An acidic protein surface poses a chemical problem: its carboxylates and polar groups are already well served by water, so a binder must replace the interactions it displaces. The site here, on a DUF7674 domain-containing protein from Planctomycetia, mixes such groups with a few hydrophobic side chains across helices and loops. The binder is a nanobody. All structures and binding outcomes below are computed predictions, with no measured affinities behind them.

Target sequence: MTQDSEDYKTPPEGVAFVEDLVERFDDLRTIFQEHVADNDEILPHLFMGDVTRYVLSGGSQRQELVRHLNDALRTGEEYIENLIAVSFVENLESEEELERALRDAQADALREEWRRQRL

Starting nanobody: QVQLQESGGGLVQAGGSLRLSCTTSGLRFDIVALSWFRQAPGEEREFVGAISLDDGSTDYADSVKGRFTISRDNAKNTFYLQMNSLKTEDTAVYYCAAAYEGTKGNPRNYKYWGQGTQVTVSS

Predicted starting complex, target first:
């Protein structure tokens, strides 16, 4: 905790992306509050792990959140594209998890990335 | 696909030296740190040291400071842990790890981990 100011700075676009997710998706608010309480800062890669768990649990905003992540992966900056690729898509460890996360959502870019990572 | 692989572990007498290697592949441009952790049986993983990829600075746990040195060879995609003046309490499985963010000493901040290499220091 006492070393946070001397460690790596998270890019502002990553912080903004997480804040935007929380503003758009009320179901993420408690997850976000716990994240900040635990870490004393916004850590986008760690937070996306929590987002992945929320999606896999079948949360009520799952389909809309997946569509949002799909759009961001397709059109986002290089940092945001990488964040989603390595800290959401990569965390889907099997075809069963892929289908559970992405079923009934517009997620073509996410599916393509998942398959690309397994080639 | 990010892969980390440790090598160079083994049996060494107290007072001796050993050099561990971590070969990396597939690191993304925004990885900020490469680190060494260690774990003795029945204990949690303990931070050993880290190298910051933006400026090359290093940090070490107090228990190894002055005895261990991290260095990196970018041409070989490898970073090293040089361990000198080894003590029996240095016996552990040593892991290399990579992080995109966060605090150097917190294993929670490390997304990628190697399989580990055993270091055993005999008296």
């Amino acid at each position: 905790m006492t070393q946070d100011s001397e460690d790596y700075k998270t890019p502002p676009e990553g912080v903004a992306f997480v804040e935007d997710l929380v503003e758009r998706f009320d179901d993420l608010r408690t997850i976000f509050q716990e994240h900040v309480a635990d870490n004393d800062e916004i850590l986008p890669h760690l937070f996306m792990g929590d987002v992945t768990r929320y999606v896999l649990s079948g949360g009520s905003q799952r389909q809309e959140l997946v569509r949002h992540l799909n759009d961001a992966l397709r059109t986002g900056e290089e940092y945001i594209e990488n964040l989603i690729a390595v800290s959401f898509v990569e965390n889907l460890e099997s075809e069963e998890e892929l289908e559970r996360a992405l079923r009934d959502a517009q997620a073509d870019a996410l599916r393509e990335e998942w398959r690309r990572q397994r080639l | 696909q990010v892969q980390l692989q440790e090598s160079g572990g083994g049996l060494v007498q107290a007072g001796g030296s050993l050099r561990l290697s971590c070969t990396t592949s597939g690191l993304r441009f925004d990885i900020v740190a490469l680190s060494w952790f260690r774990q003795a049986p029945g204990e949690e993983r303990e931070f050993v040291g880290a190298i910051s990829l933006d400026d090359g600075s290093t940090d070490y746990a107090d228990s190894v400071k002055g005895r261990f040195t991290i260095s990196r060879d970018n041409a070989k995609n490898t970073f090293y842990l040089q361990m000198n003046s080894l003590k029996t309490e240095d016996t552990a499985v040593y892991y290399c790890a990579a992080a995109y963010e966060g605090t150097k000493g917190n294993p929670r901040n490390y997304k990628y981990w190697g399989q580990g290499t055993q270091v055993t220091v005999s008296s």

Numbering runs sequentially along each chain rather than following an antibody scheme. Substitutions are always in the binder, and each step is made on the running best and compared with it.

What does S52->R/T103->P/K104->S do to the starting design?

Result: The combination is predicted to be advantageous and becomes the running best. In CDR2, R52 rests against target Y8 as serine did. In CDR3, P103 gives up a hydrogen bond to target D7 and only grazes E41, while S104 leaves target Y8. Meanwhile, binder R108 gains hydrogen bonds to target N39 and the D38 backbone. Proline may help by restricting the loop's shape, but no substitution is isolated.

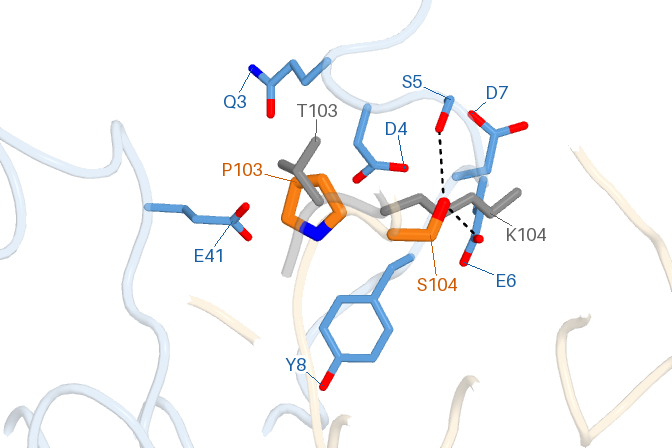
T103->P and K104->S near target D7, Y8 and E41, with old side chains gray, new ones orange and target residues blue. Each close-up shows one of several predicted models, with close polar atoms joined by dashes; some don't hold up in repeat predictions, and the text doesn't count them.

How does D30->S/R52->Y/P103->Y fare?

Result: It is predicted to be severely damaging. Previously, D30 in CDR1 lay against target N82, R52 against target Y8, and P103 near target E41. The variant has no reliable binding orientation, so its contacts cannot explain the loss.

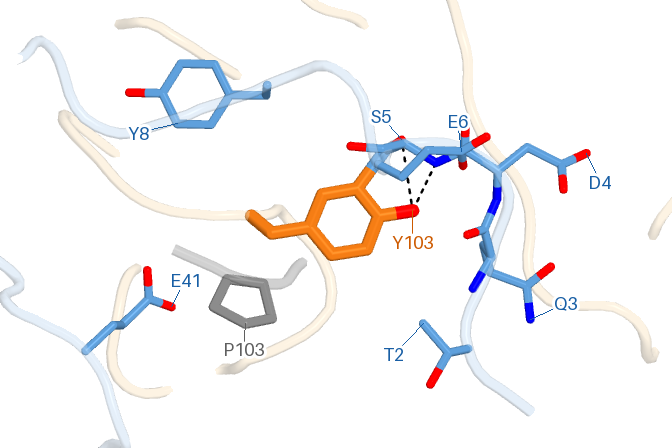
P103->Y with target E6, Y8 and E41.

What follows from G102->H/P103->H/S104->R, all in CDR3?

Result: The predicted effect is damaging. H103 packs on target N39, E41 and L43 and hydrogen-bonds to the N39 backbone, but H102 and R104 make only glancing contacts. The binder shifts, and its R108 trades target D38 and N39 for a salt bridge with D50, close to the like-charged R53. Replacing both glycine and proline may disturb the loop more than the new contacts repay.

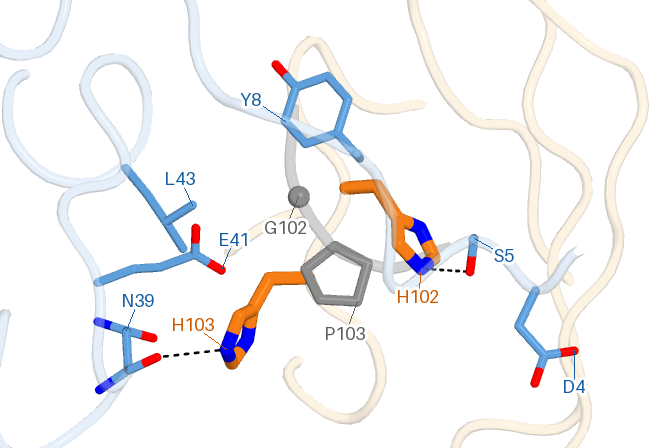
G102->H and P103->H among target Y8, N39, E41 and L43.

What happens with S57->R/N109->I?

Result: This pair is predicted to be advantageous and is carried forward. CDR2 position 57, previously without a steady partner, now forms a salt bridge with target D7, packs on E6 and hydrogen-bonds to its backbone. In CDR3, I109 packs on target L46, where asparagine only brushed L43. Both changes make chemical sense: positive charge meets an acidic loop, and hydrocarbon meets leucine. The binder also shifts, its N106 taking over the hydrogen bond to target N39 as R108 moves from D38 and N39 to target D50 and R53.

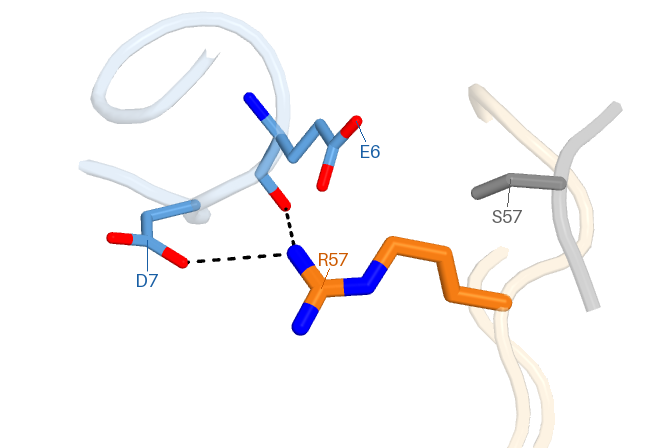
S57->R beside target E6 and D7.

What is the effect of R52->Y/Y100->H/Y112->D?

Result: The trio is predicted to be strongly damaging. Y52 loses arginine's packing on target E6, D7 and Y8, while H100 keeps tyrosine's contacts with target H45 and V86. At the end of CDR3, Y112 packed on and hydrogen-bonded to target E90; D112 instead puts a negative charge beside that carboxylate. Repulsion is a plausible cause.

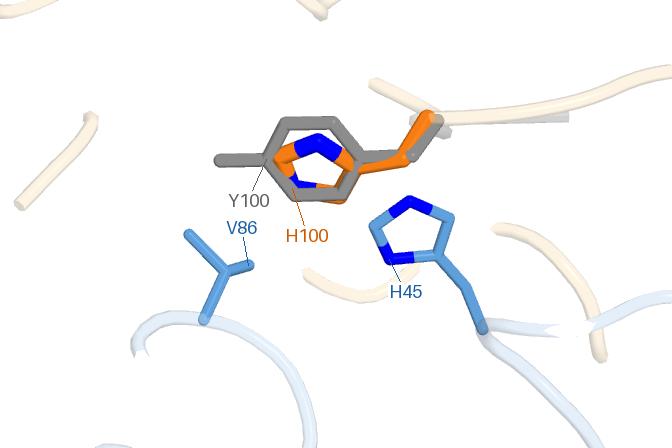
Y100->H next to target H45 and V86.

How does D30->A/Y112->I compare?

Result: It is predicted to be damaging. Position 30 only grazes target N82 before and after, but I112 has no steady partner. The binder shifts, losing K111's packing on target E90 and R108's salt bridge to target D50. Isoleucine brings no repelling charge, which suggests that tyrosine's ring and hydroxyl are useful in themselves.

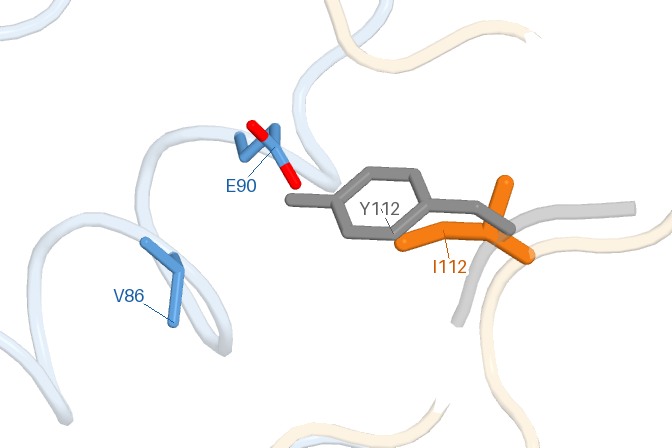
Y112->I near target V86 and E90.

What comes of A33->I/R52->Y/Y100->H?

Result: The set is predicted to be advantageous, giving a new running best. CDR1 position 33 has no steady target contact as either residue, Y52 only skims target Y8, and H100 stays on target H45 and V86. The visible gains lie elsewhere: binder P103 packs on target L43, and R108 leaves target D50 and R53 to regain the D38 backbone. R52->Y and Y100->H also appeared alongside Y112->D, so that earlier loss probably reflects the aspartate, although I33 may contribute here by reshaping the loops.

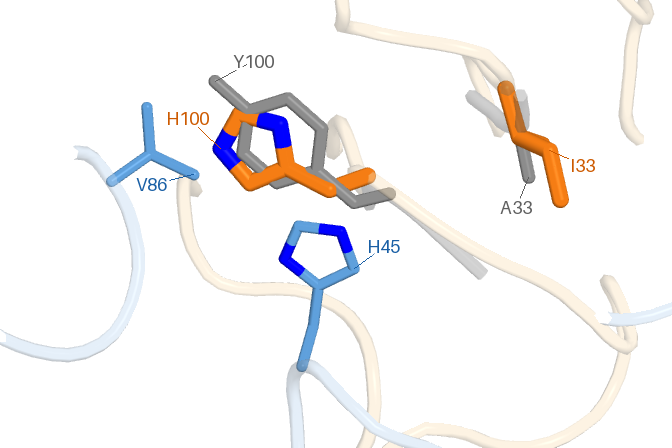
Y100->H and A33->I, shown with target H45 and V86.

What does Y52->H/D59->S/P103->G bring?

Result: The change is predicted to be damaging. In CDR2, H52 packs on target S5 and the formerly unengaged position 59 reaches target D4. G103 forms a backbone hydrogen bond with target S5 but gives up proline's packing on L43, and binder R108 loses target D38. Extra contacts with the target's N-terminal loop apparently do not compensate, and glycine may also loosen CDR3.

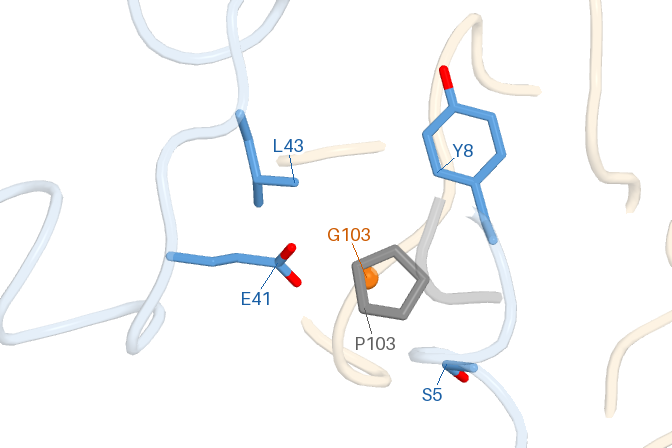
P103->G amid target S5, Y8, E41 and L43.

How does the binder respond to R28->F/P103->I?

Result: The prediction is again damaging. In CDR1, F28 loses arginine's faint contacts with target V86, E90 and Q117. I103, though hydrophobic, does not take over proline's packing on target L43, and binder R108 loses target D38 and L46. Shape may matter more than greasiness at position 103.

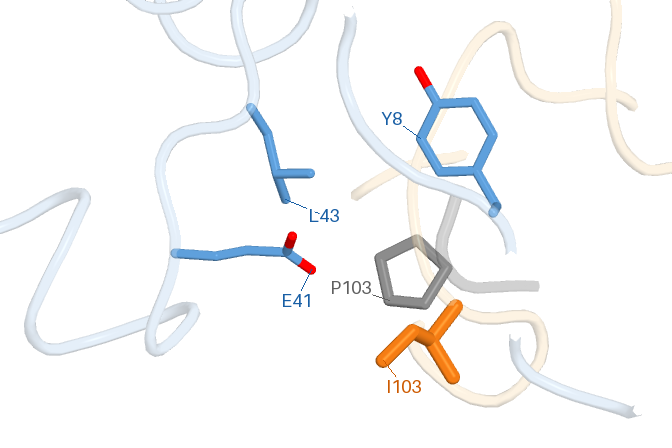
P103->I near target Y8, E41 and L43.

What about R28->K/D30->E/P103->Y?

Result: Together these are predicted to be damaging. K28 remains marginal, near target R116 and Q117. E30 keeps aspartate's charge but loses its hydrogen bond and packing with target N82, perhaps because it is longer. Y103 packs on target D7 instead of L43, and binder R108 comes off target L46.

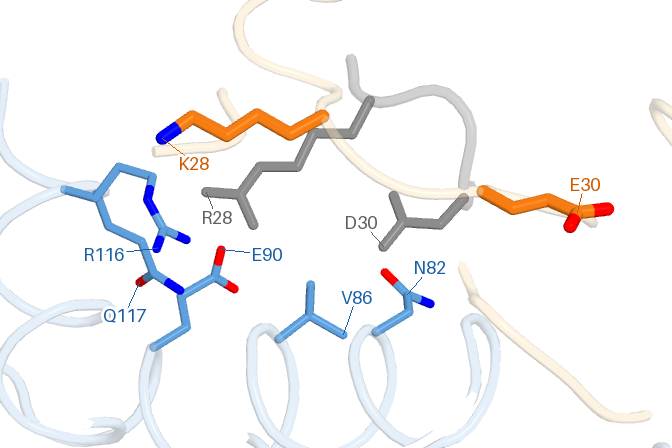
R28->K and D30->E with target N82, E90, R116 and Q117.

What is the outcome of Y52->L/H100->V/E101->Y?

Result: It is predicted to be severely damaging. No dependable complex emerges, so only the old contacts offer clues. Y52 scarcely met target Y8, and H100 lay on target H45 and V86. E101 packed on target Y8, L43 and H45 and hydrogen-bonded to the backbone of H45 and L46. A carboxylate suits backbone NH groups, making its removal a likely but unproven cause.

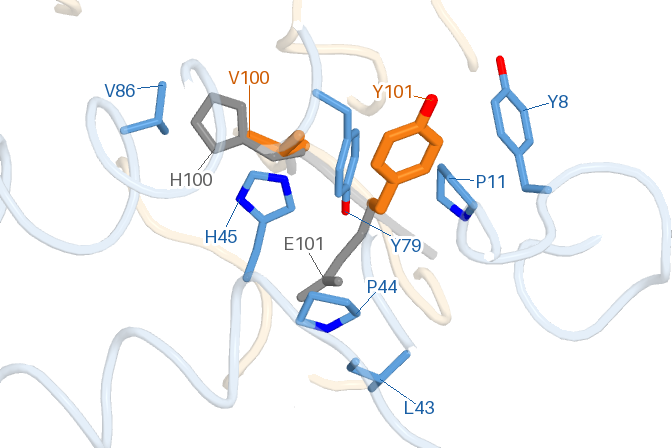
H100->V and E101->Y with target L43, P44, H45 and V86.

Where does R57->E/N106->T/K111->I lead?

Result: This too is predicted to be severely damaging, and the binder's placement becomes uncertain. K111 had formed a salt bridge with target E90 and hydrogen bonds to N91 and the V86 backbone, none of which an isoleucine side chain can supply. N106 had hydrogen-bonded to target N39, and position 57, lightly touching target E6 and D7, now carries their charge. Any of these could contribute.

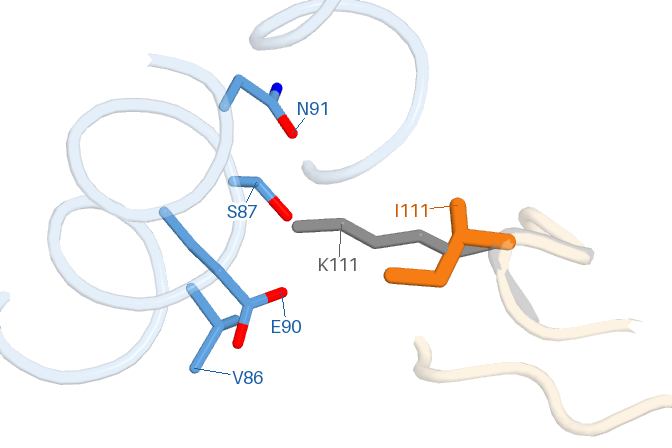
K111->I, laid onto the earlier design's pose, with target V86, S87, E90 and N91.

What does H100->E/P103->Y do?

Result: The pair is predicted to be damaging. E100 keeps target H45 but loses V86, a nonpolar neighbor probably better suited to a ring than a carboxylate. Y103 again exchanges target L43 for D7. Binder K111 also switches its hydrogen bond from target N91 to S87.

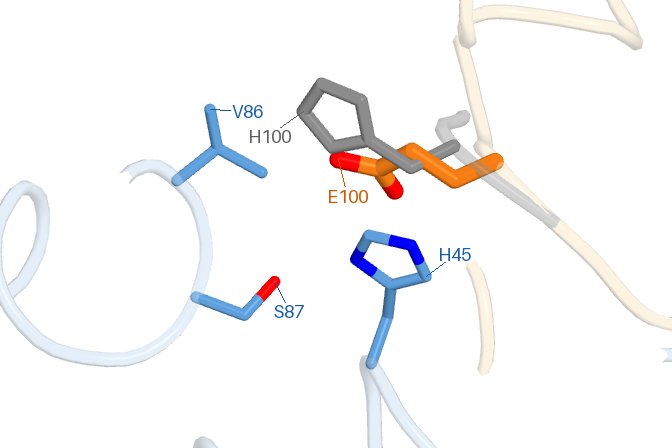
H100->E beside target H45, V86 and S87.

How does Y52->L/G102->M/P103->M turn out?

Result: Its predicted effect is strongly damaging. L52 has no steady partner, yet M102 packs on target Y8, which glycine barely reached, and M103 packs on target N39 and L43. Binder E101, however, loses target Y8, and R108 loses target D38. Bulk in this turn may displace more useful interactions.

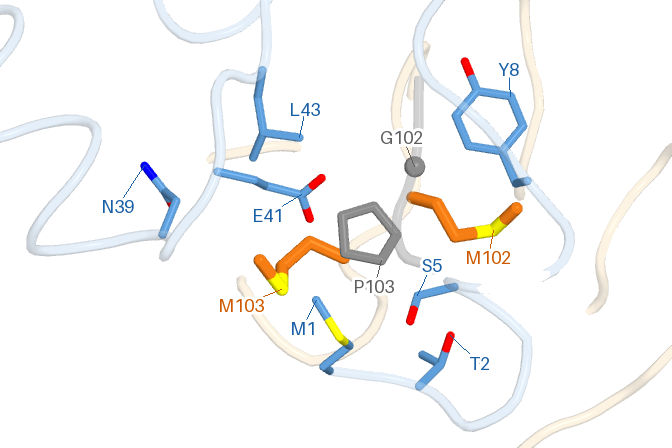
G102->M and P103->M among target Y8, N39, E41 and L43.

What happens with G102->F/P103->Y?

Result: These substitutions are predicted to be strongly damaging. F102 gains packing on target Y8, but Y103 leaves target L43 without finding a steady partner, and binder R108 again loses target D38. The loop may need glycine's small size or backbone freedom, though position 102 never changes without 103.

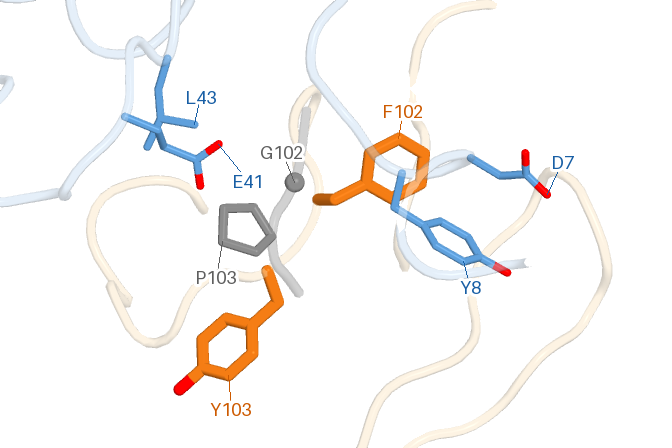
G102->F and P103->Y with target D7, Y8, E41 and L43.

What is the effect of F29->L/R57->W/T58->E?

Result: The set is predicted to be tolerated, with essentially no change, and the running best stays. L29 loses phenylalanine's slight contacts with target E78 and N82, W57 packs on target S5, and position 58 remains unengaged. R57 by now only brushes target E6, D7 and Y8, which may explain why its charge is dispensable here.

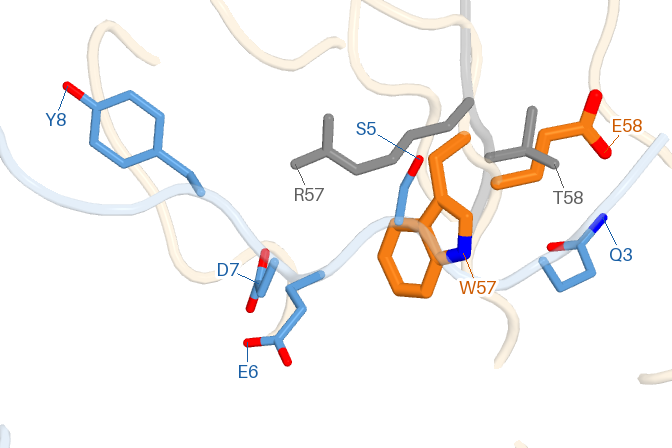
R57->W and T58->E near target S5, E6, D7 and Y8.

The best design overall carries A33->I/S52->Y/S57->R/Y100->H/T103->P/K104->S/N109->I. It is predicted to bind far better than the start, with a confidently modelled interface.

Final nanobody: QVQLQESGGGLVQAGGSLRLSCTTSGLRFDIVILSWFRQAPGEEREFVGAIYLDDGRTDYADSVKGRFTISRDNAKNTFYLQMNSLKTEDTAVYYCAAAHEGPSGNPRIYKYWGQGTQVTVSS

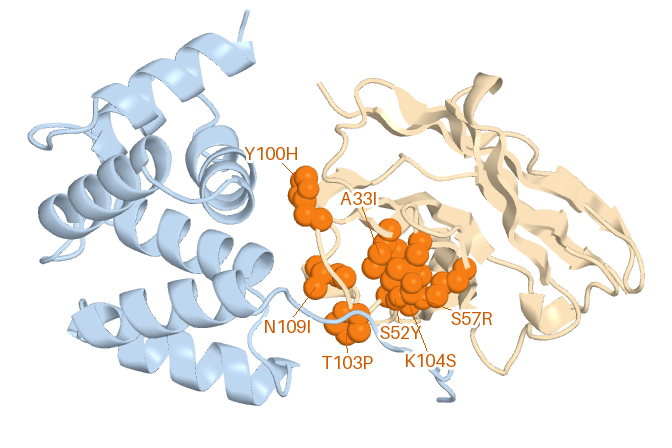
The whole final complex, with the target pale blue, the binder pale orange and side chains that differ from the start as orange spheres.

For this target, the predictions favor an interface carried mainly by CDR3, though grouped substitutions make each preference an inference. Binder position 100 suits a ring, histidine or tyrosine, against target H45 and V86. Position 101 suits a carboxylate reaching the target backbone at H45 and L46, followed by a compact G102 and P103, with the proline on target L43.

On one flank, the favored binder offers N106's amide to target N39 and R108's long, basic side chain to target L46 and the D38 backbone. On the other, it meets target E90 with K111's positive charge and Y112's hydroxyl, the lysine also reaching target N91 and the V86 backbone. In CDR1, the short D30 pairs with target N82.

The predictions disfavor negative charge beside target E90, bulky residues at binder positions 102 and 103, and combinations that strip the polar side chains from 101 or 111. Added contacts with the target's N-terminal loop are a poor trade when they cost these CDR3 interactions.